Mutations in an antibody Fv modelled against a PilZ domain-containing protein

The target is a PilZ domain-containing protein from Alphaproteobacteria: MIKQARPGNYEMRHASRLPVSLVVTAEHRRLGEIKLNIRNISAQGFMVQGGLDLQRGERLEVHLPIVGRMDALLVWSHDGRTGFQLERVMRDEDLRRLVRQFQDEPCIRDH

The starting Fv, numbered sequentially along its heavy (H:) and light (L:) chains, is: VH: EVKLQESGPGLVAPSQSLSITCTVSGFSLTSYFVNWVRQPPGKGLEWLGMIWPAGFTDYNSALKSRLSISKDNSKSQVFLKMNSLQTDDTARYYCARSRFRKYNLGMDYWGQGTSVTVSS VL: DIELTQSPASLAVSLGQRATISCRASKSNKYFSSKDLFWYQQKPGQPPKLLIYLLSKRASGVPDRFWGSGSGTDFTLNIHPVEEEDAATYYCQHFFNGKYTFGAGTKLEIK

Predicted complex (target, then binder):
Amino acid sequence: MIKQARPGNYEMRHASRLPVSLVVTAEHRRLGEIKLNIRNISAQGFMVQGGLDLQRGERLEVHLPIVGRMDALLVWSHDGRTGFQLERVMRDEDLRRLVRQFQDEPCIRDH
Amino acid sequence: EVKLQESGPGLVAPSQSLSITCTVSGFSLTSYFVNWVRQPPGKGLEWLGMIWPAGFTDYNSALKSRLSISKDNSKSQVFLKMNSLQTDDTARYYCARSRFRKYNLGMDYWGQGTSVTVSS
Amino acid sequence: DIELTQSPASLAVSLGQRATISCRASKSNKYFSSKDLFWYQQKPGQPPKLLIYLLSKRASGVPDRFWGSGSGTDFTLNIHPVEEEDAATYYCQHFFNGKYTFGAGTKLEIK
């Protein structure tokens, strides 16, 4: 579920979410090194395919191309997907470069 | 210079609503969480809730049905609304910032707090 | 939700001696991390001041006579040597599942 029907999800859905196909490594205090299959990204956060054994507010250190090391906090997990907020807003230039390099197959955009 | 300043009504009648504004400077609301914490006279601290940089909210489970936190990033203001006040909601209300990369979400700067008395 | 039990509720310590304040968390599951523990100092008429984060790290400007420790669900704040300016109330705090919890506080008085 988008955390559901709650006004809080409104901000995530209204951020420009851009499709990508990007597998990165991340570090977690309990799980160690894990891989994340990022399927969309915005300046403020990203969504991964797959459930993770993590709770809301748990931290990952994610290694993003172009941007480098970035902390992310788990916001929601449901329906085999997990959403994260980045610890800082990504620069528009960095986001555009990242999307250009890892853009998913063209399709009708949900925006 | 980092600063947080709360502004509230001072006195509120029972069953009415409380609205408090936290005005911040020296940092961006898109980079920090802002927390609300209250302290009844002579008692300890109670976390009420927070608003995330991206606008998500979390609330103290016991108070969630009465609380609403929102913000205006462009005005550097965070708002607390609390409904159905009773006399045991009398407290000093603080806002405090936190950020993951700074002190692991520890609340490093606090406002001075604003006193709210709930009385007939 | 996490509950934190602080003990003692108050203590009186002579100048130069050691003060030890305990904090115990109600949960110990795989999502709970002892590293998400904080200590705050609050003097009368002032807002709280962050002392310790990540269980044992001192915030900027905090003297090294303050130190935190612990494991599992049992945590301590130590102050040695105790100085006059340390008279205050001390709170532990934990972050779990997107929420903070404070302990009830421990008042330190100087004999």
């Amino acid at each position: 579920m988008i955390k559901q029907a709650r006004p809080g999800n409104y901000e995530m859905r209204h951020a420009s979410r851009l499709p990508v196909s990007l597998v990165v490594t991340a570090e977690h205090r309990r799980l160690g090194e894990i891989k994340l299959n990022i399927r969309n990204i915005s300046a403020q956060g990203f969504m991964v395919q797959g459930g993770l054994d993590l709770q809301r507010g748990e931290r990952l250190e994610v290694h993003l191309p172009i941007v480098g090391r970035m902390d992310a906090l788990l916001v929601w997990s449901h329906d085999g997907r997990t959403g994260f907020q980045l610890e800082r807003v990504m620069r528009d230039e960095d986001l555009r470069r990242l999307v250009r390099q890892f853009q998913d197959e063209p399709c009708i955009r949900d925006h | 210079e980092v600063k947080l300043q709360e502004s509230g009504p001072g006195l509120v009648a029972p069953s009415q609503s409380l609205s408090i504004t936290c005005t911040v400077s020296g940092f961006s609301l898109t980079s920090y969480f802002v927390n609300w914490v209250r302290q009844p006279p002579g008692k300890g601290l109670e976390w009420l809730g927070m608003i995330w940089p991206a606008g998500f909210t979390d609330y103290n489970s016991a108070l969630k049905s009465r609380l609403s936190i929102s913000k205006d990033n462009s005005k550097s203001q965070v708002f607390l609304k609390m409904n159905s006040l009773q006399t045991d909601d009398t407290a000093r209300y603080y806002c405090a910032r936190s950020r993951f990369r700074k002190y692991n979400l520890g609340m490093d700067y606090w406002g001075q707090g604003t006193s709210v008395t709930v009385s007939s | 939700d996490i509950e934190l039990t602080q003990s003692p509720a108050s203590l009186a310590v002579s100048l130069g001696q050691r003060a030890t304040i305990s904090c115990r968390a109600s949960k110990s599951n795989k999502y709970f991390s002892s590293k998400d523990l904080f200590w705050y100092q609050q003097k009368p008429g002032q807002p709280p001041k962050l002392l310790i984060y990540l269980l044992s790290k001192r915030a900027s400007g905090v003297p090294d006579r303050f130190w935190g420790s612990g494991s599992g669900t049992d945590f301590t704040l130590n102050i040695h040597p105790v100085e006059e300016e340390d008279a205050a109330t001390y709170y532990c705090q934990h972050f779990f599942n997107g929420k903070y919890t404070f302990g009830a506080g421990t008042k330190l008085e100087i004999k």

Every structure and binding outcome described here is a computed prediction, not a measurement.

The first mutant combines H:Ser31→Pro in CDR-H1 with H:Arg101→Lys in CDR-H3. The serine has no steady target contact, while the arginine forms a salt bridge with target Asp71 and lies against Glu87. The modelled interface improves, and this mutant becomes the current lead. The proline only grazes target Glu87, the lysine keeps both of the arginine's contacts despite nearing target Arg59, and L:Asp36 gains a salt bridge to target Arg29. A smaller cation may fit better here, but neither mutation can be credited alone.

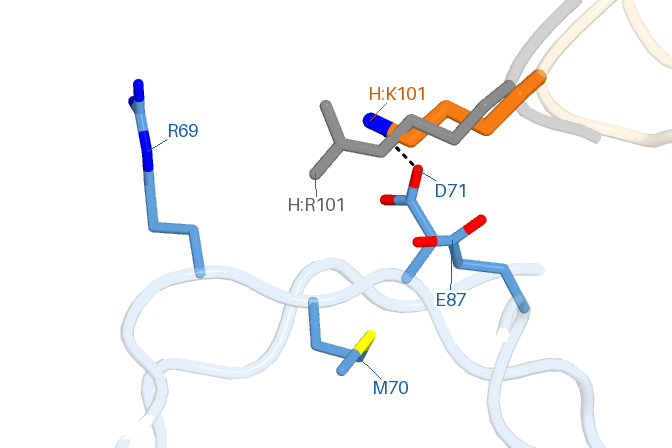
H:Arg101→Lys near target Asp71 and Glu87, with the old side chain gray, the new one orange and target residues blue. Each close-up shows one of several predicted models, with close polar atoms joined by dashes; the text goes by what most predictions agree on, which may be fewer bonds.

H:Ala54→Leu enlarges a CDR-H2 residue that touches target Gln85 and hydrogen-bonds to it through the backbone. The mutant ranks worse than the current lead. Leucine keeps both interactions and also reaches target Met12 and Gln44, so the contacts do not explain the decline.

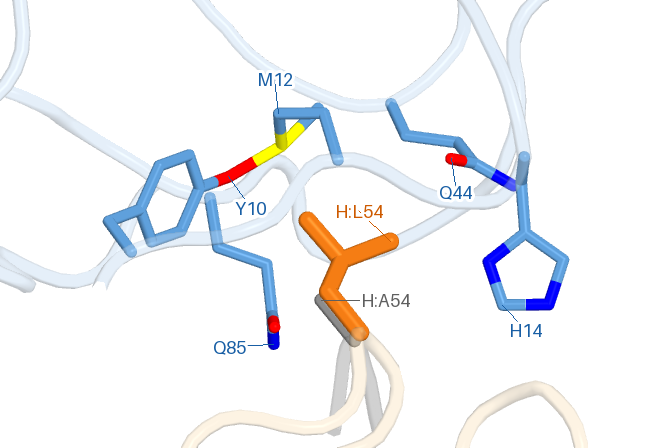
H:Ala54→Leu with target Met12, Gln44 and Gln85.

In CDR-L1, L:Ser33→Leu replaces a serine that only brushes target Arg29. The modelled interface deteriorates. Leucine makes marginal contact with target Arg29 and Arg30 and the pose shifts, perhaps because this charged loop offers little to a larger hydrophobic group.

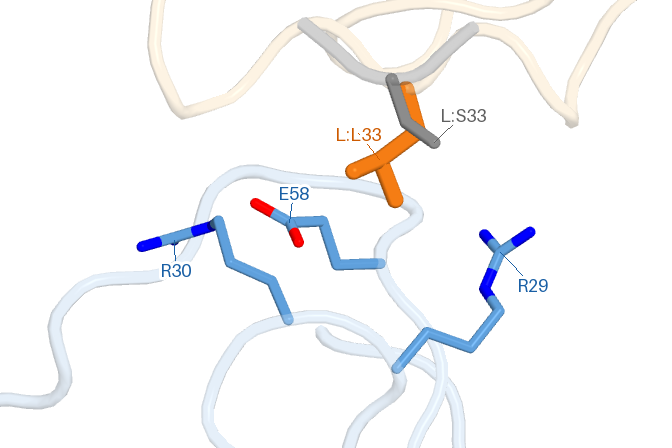
L:Ser33→Leu beside target Arg29 and Arg30.

H:Lys101→Arg is next paired with L:Gly98→Gln in CDR-L3. The lysine contacts target Asp71 and Glu87, and the glycine shares a backbone-to-backbone hydrogen bond with target Arg56. This pair ranks worse. The Fv adopts a different pose, in which the glutamine bonds to the backbone of target Arg56 and the arginine lies against target Gln44 and Glu87 through Val89. Losing the Asp71 salt bridge may matter, though either mutation could drive the rearrangement.

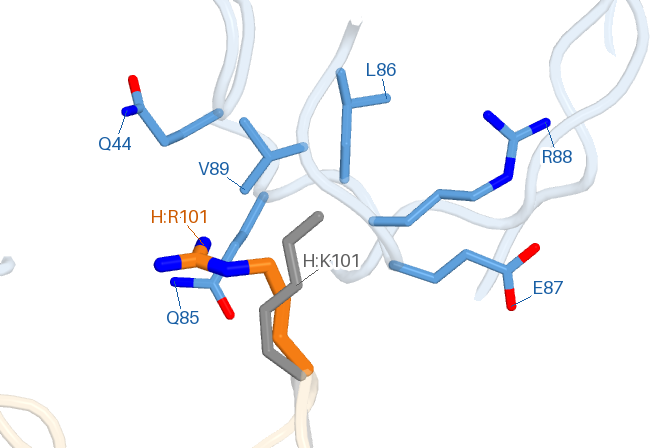
H:Lys101→Arg near target Gln44, Glu87, Arg88 and Val89, with the old binder laid onto the new pose.

L:Asp36→Arg reverses the charge of the CDR-L1 residue paired with target Arg29. The modelled interface deteriorates sharply. No reliable pose emerges, plausibly because an attraction has become a repulsion between arginines.

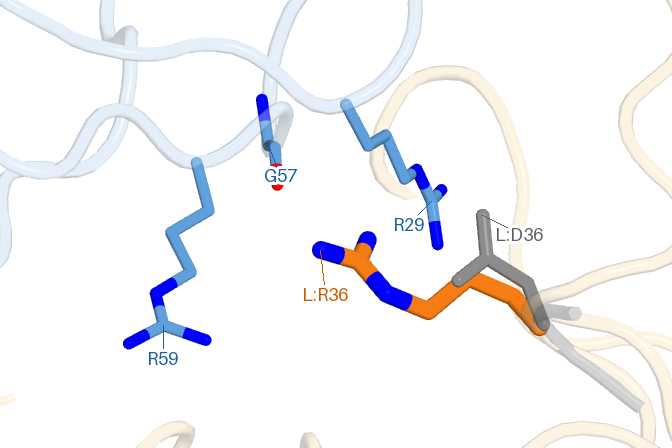
L:Asp36→Arg laid onto the earlier pose, near target Arg29 and Arg59.

Another mutant joins H:Ala54→Leu, at the contact with target Gln85, to H:Lys101→Arg, at the contact with target Asp71 and Glu87. It ranks worse. In a shifted pose, leucine touches target Gln44 and Gln85 without the backbone hydrogen bond, while arginine trades Asp71 for a salt bridge to Glu87, close to the like-charged target Arg88. Since the leucine is unfavorable alone, the arginine's share is uncertain.

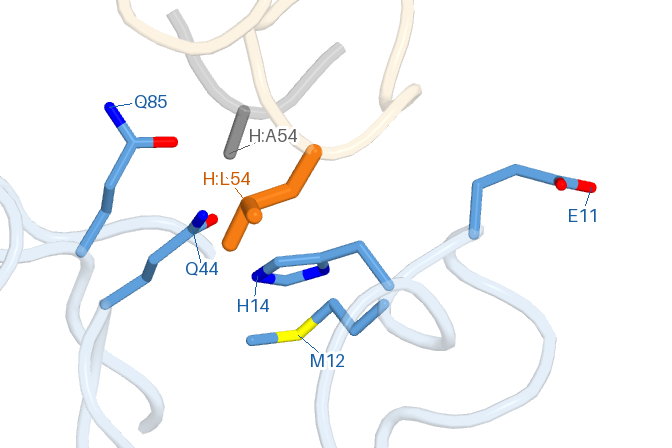
H:Ala54→Leu with target Gln44 and Gln85.

H:Lys101→Asn removes the positive charge that pairs with target Asp71 and shortens the side chain resting on Glu87. The result is a worse ranking. Asparagine hydrogen-bonds to target Glu87, the pose shifts, and H:Arg99 loses its salt bridge to that glutamate. A neutral amide probably cannot make up for the lost ion pairs.

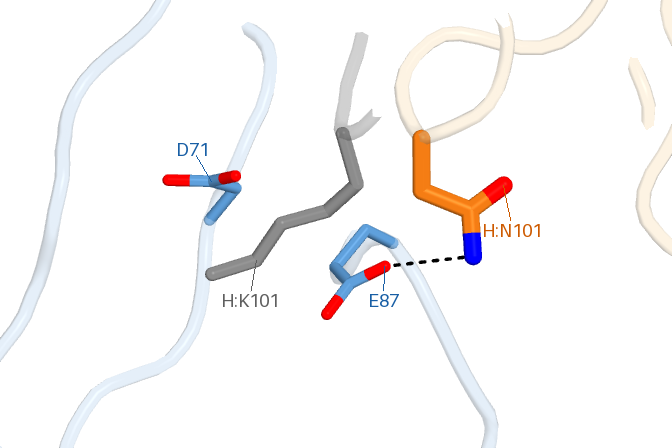
H:Lys101→Asn with target Asp71 and Glu87.

H:Phe33→Asn and H:Phe100→Tyr together alter the CDR-H1 and CDR-H3 rings that rest on target Leu73, with H:Phe100 also touching target Arg59 and Asp71. The mutant ranks far worse and cannot be placed on the target with confidence. Both mutations add polarity around a hydrophobic strand residue, a likely cost, although their effects are not separated.

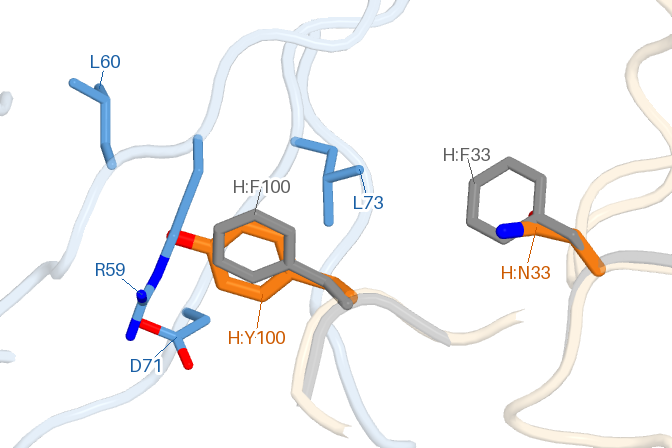
H:Phe33→Asn and H:Phe100→Tyr laid onto the earlier pose, near target Arg59, Asp71 and Leu73.

H:Leu105→Trp changes a CDR-H3 residue with no persistent target contact in the current lead. The modelled interface deteriorates greatly. Tryptophan reaches target Leu73, which does not itself explain the result; its bulk may disturb the loop.

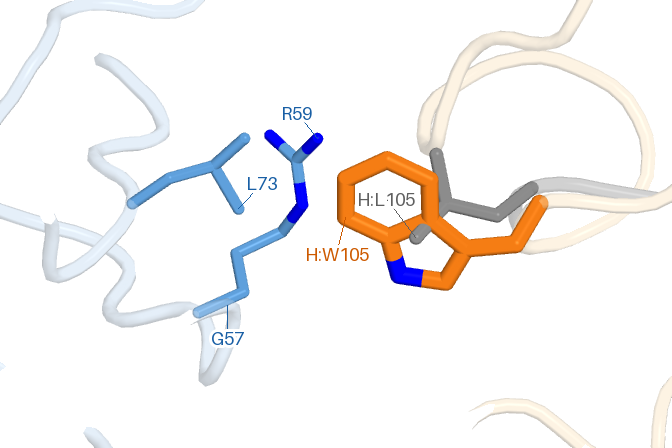
H:Leu105→Trp near target Gly57, Arg59 and Leu73.

In CDR-H2, H:Phe56→Arg accompanies H:Thr57→Ala. The phenylalanine covers target Val75, and the threonine makes a backbone hydrogen bond with target Arg56. Together they rank far worse. The new arginine still touches Val75 but sits near the positive target Arg56, while the alanine makes no stable contact. Repulsion and the lost bond may both contribute.

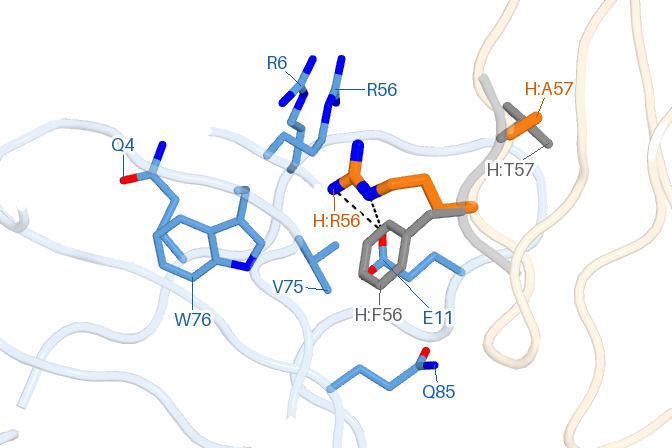
H:Phe56→Arg and H:Thr57→Ala with target Arg56, Val75 and Trp76.

H:Asp58→Tyr replaces the CDR-H2 carboxylate that forms a salt bridge with target Arg56. A large deterioration of the modelled interface follows. Tyrosine still touches that arginine, but the pose shifts and both H:Trp52 and H:Thr57 lose contact with it. The salt bridge therefore seems to hold target Arg56 in place for its other partners.

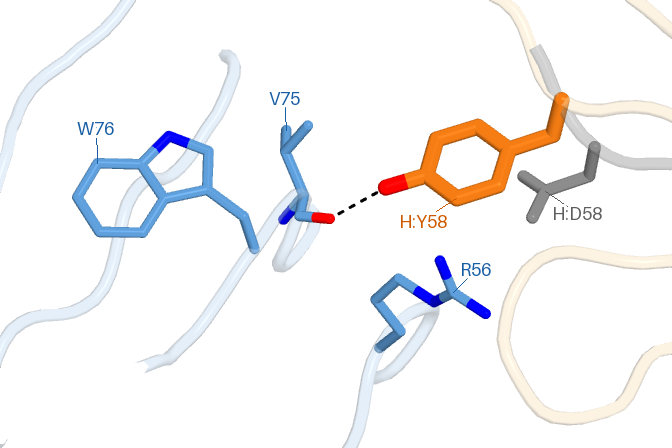
H:Asp58→Tyr beside target Arg56.

H:Phe33→Asp puts an acid in place of a ring lying on target Leu73. This mutant ranks far worse. Aspartate pairs with target Arg59 instead, and in the shifted pose H:Trp52 leaves target Arg56 and Val75. The new salt bridge apparently cannot replace hydrophobic contact, consistent with the earlier mutant carrying asparagine here.

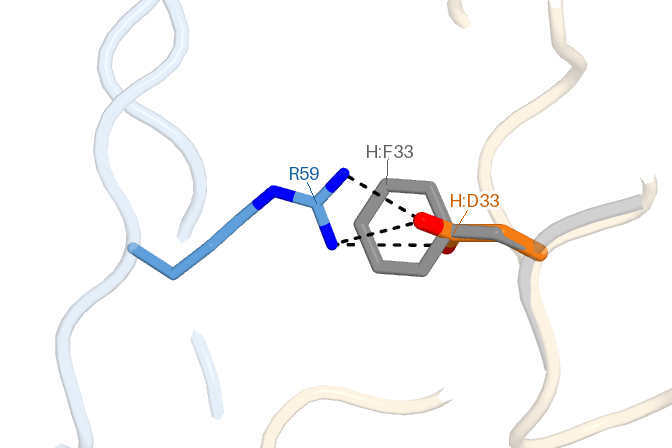
H:Phe33→Asp near target Arg59, with the old binder laid onto the new pose.

H:Phe100→Ile exchanges the ring touching target Arg59, Asp71 and Leu73 for a branched aliphatic group. The mutant ranks better and becomes the current lead. Isoleucine retains target Leu73, reaches Gln85 and Glu87, and makes a backbone hydrogen bond with Arg59. As the pose shifts, H:Thr30, H:Phe56 and H:Leu105 meet target Val89, Trp76 and Leu73, respectively, although H:Arg99 loses its salt bridge. A smaller side chain that stays hydrophobic may let the heavy chain settle more broadly.

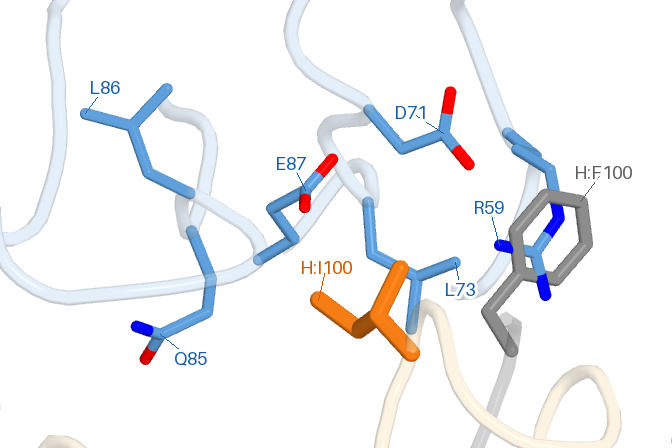
H:Phe100→Ile with target Arg59, Leu73, Gln85 and Glu87.

H:Thr30→Leu in CDR-H1 is combined with L:Tyr31→Gln in CDR-L1. The threonine touches target Val89; the tyrosine lies along target Asp53, Leu54 and Gln55, hydrogen-bonding to Asp53 and, through the backbone, to Arg29. The modelled interface deteriorates. Leucine keeps the Val89 contact, whereas glutamine retains only Gln55. Loss of the ring is the likelier cause, though it is not tested alone.

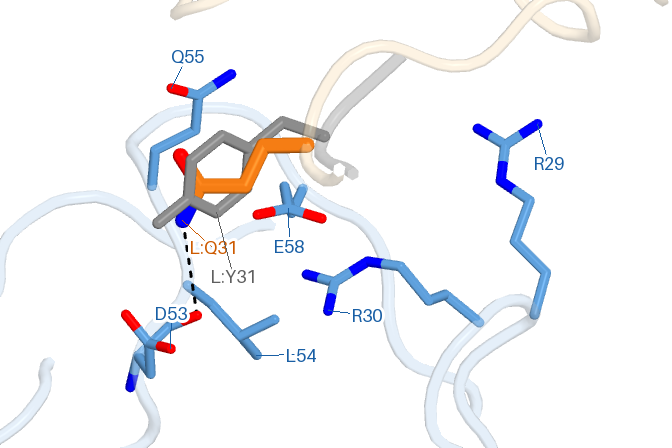
L:Tyr31→Gln with target Arg29, Asp53, Leu54 and Gln55.

H:Leu105→Ile and L:Phe32→Lys change a leucine now resting on target Leu73 and a CDR-L1 residue with a backbone hydrogen bond to target Arg29. The mutant ranks far worse. The pose shifts, isoleucine moves to target Arg59, lysine finds no steady partner, and the contacts of H:Thr30 with target Val89 and H:Phe56 with Trp76 disappear. Altered branching in CDR-H3 or added positive charge near a basic target loop could be responsible.

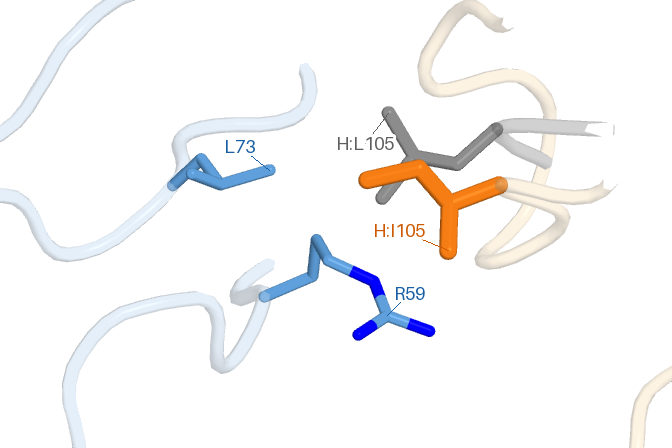
H:Leu105→Ile with target Arg59 and Leu73.

L:Lys30→Ser shortens a CDR-L1 residue that pairs with target Asp53, lies against the like-charged Arg30, and makes backbone hydrogen bonds with Arg29 and Arg30. The ranking is essentially unchanged, and the current lead is retained. Serine keeps the backbone bonds and the Arg30 contact, so relief of repulsion may offset the lost salt bridge.

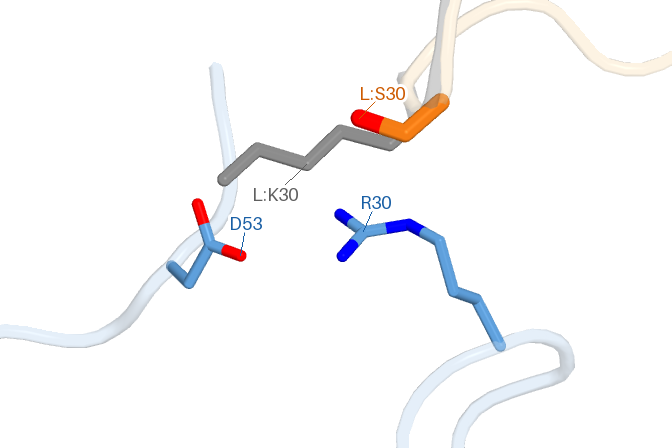
L:Lys30→Ser with target Arg30 and Asp53.

The best design overall carries H:Ser31→Pro, H:Phe100→Ile and H:Arg101→Lys, ranks far better than the starting Fv, and has a confidently predicted interface. Its sequence is: VH: EVKLQESGPGLVAPSQSLSITCTVSGFSLTPYFVNWVRQPPGKGLEWLGMIWPAGFTDYNSALKSRLSISKDNSKSQVFLKMNSLQTDDTARYYCARSRIKKYNLGMDYWGQGTSVTVSS VL: DIELTQSPASLAVSLGQRATISCRASKSNKYFSSKDLFWYQQKPGQPPKLLIYLLSKRASGVPDRFWGSGSGTDFTLNIHPVEEEDAATYYCQHFFNGKYTFGAGTKLEIK

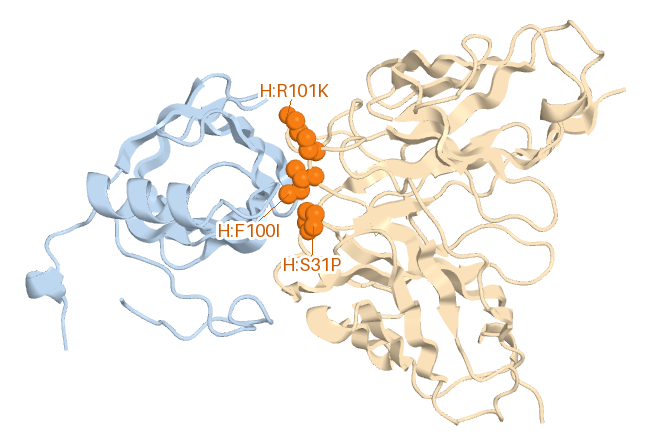
The final complex, with the target pale blue, the binder pale orange and side chains that differ from the start as orange spheres.

For this target, the predictions favor hydrophobic cover over its strand residues Leu73, Val75 and Trp76, supplied by the rings of H:Phe33, H:Trp52 and H:Phe56 and the aliphatic H:Ile100 and H:Leu105. Around that patch they favor complementary charges: H:Asp58 against target Arg56, H:Lys101 against target Asp71, and aspartate over arginine at L:36. The target's loops are held by backbone hydrogen bonds from CDR-L1, H:Thr57 and L:Gly98, and probably by the ring of L:Tyr31, while L:30 accepts lysine or serine. The predictions disfavor polar replacements at H:33, added positive charge near target Arg29 or Arg56, and extra bulk at H:54, H:105 or L:33, even where it creates new contacts.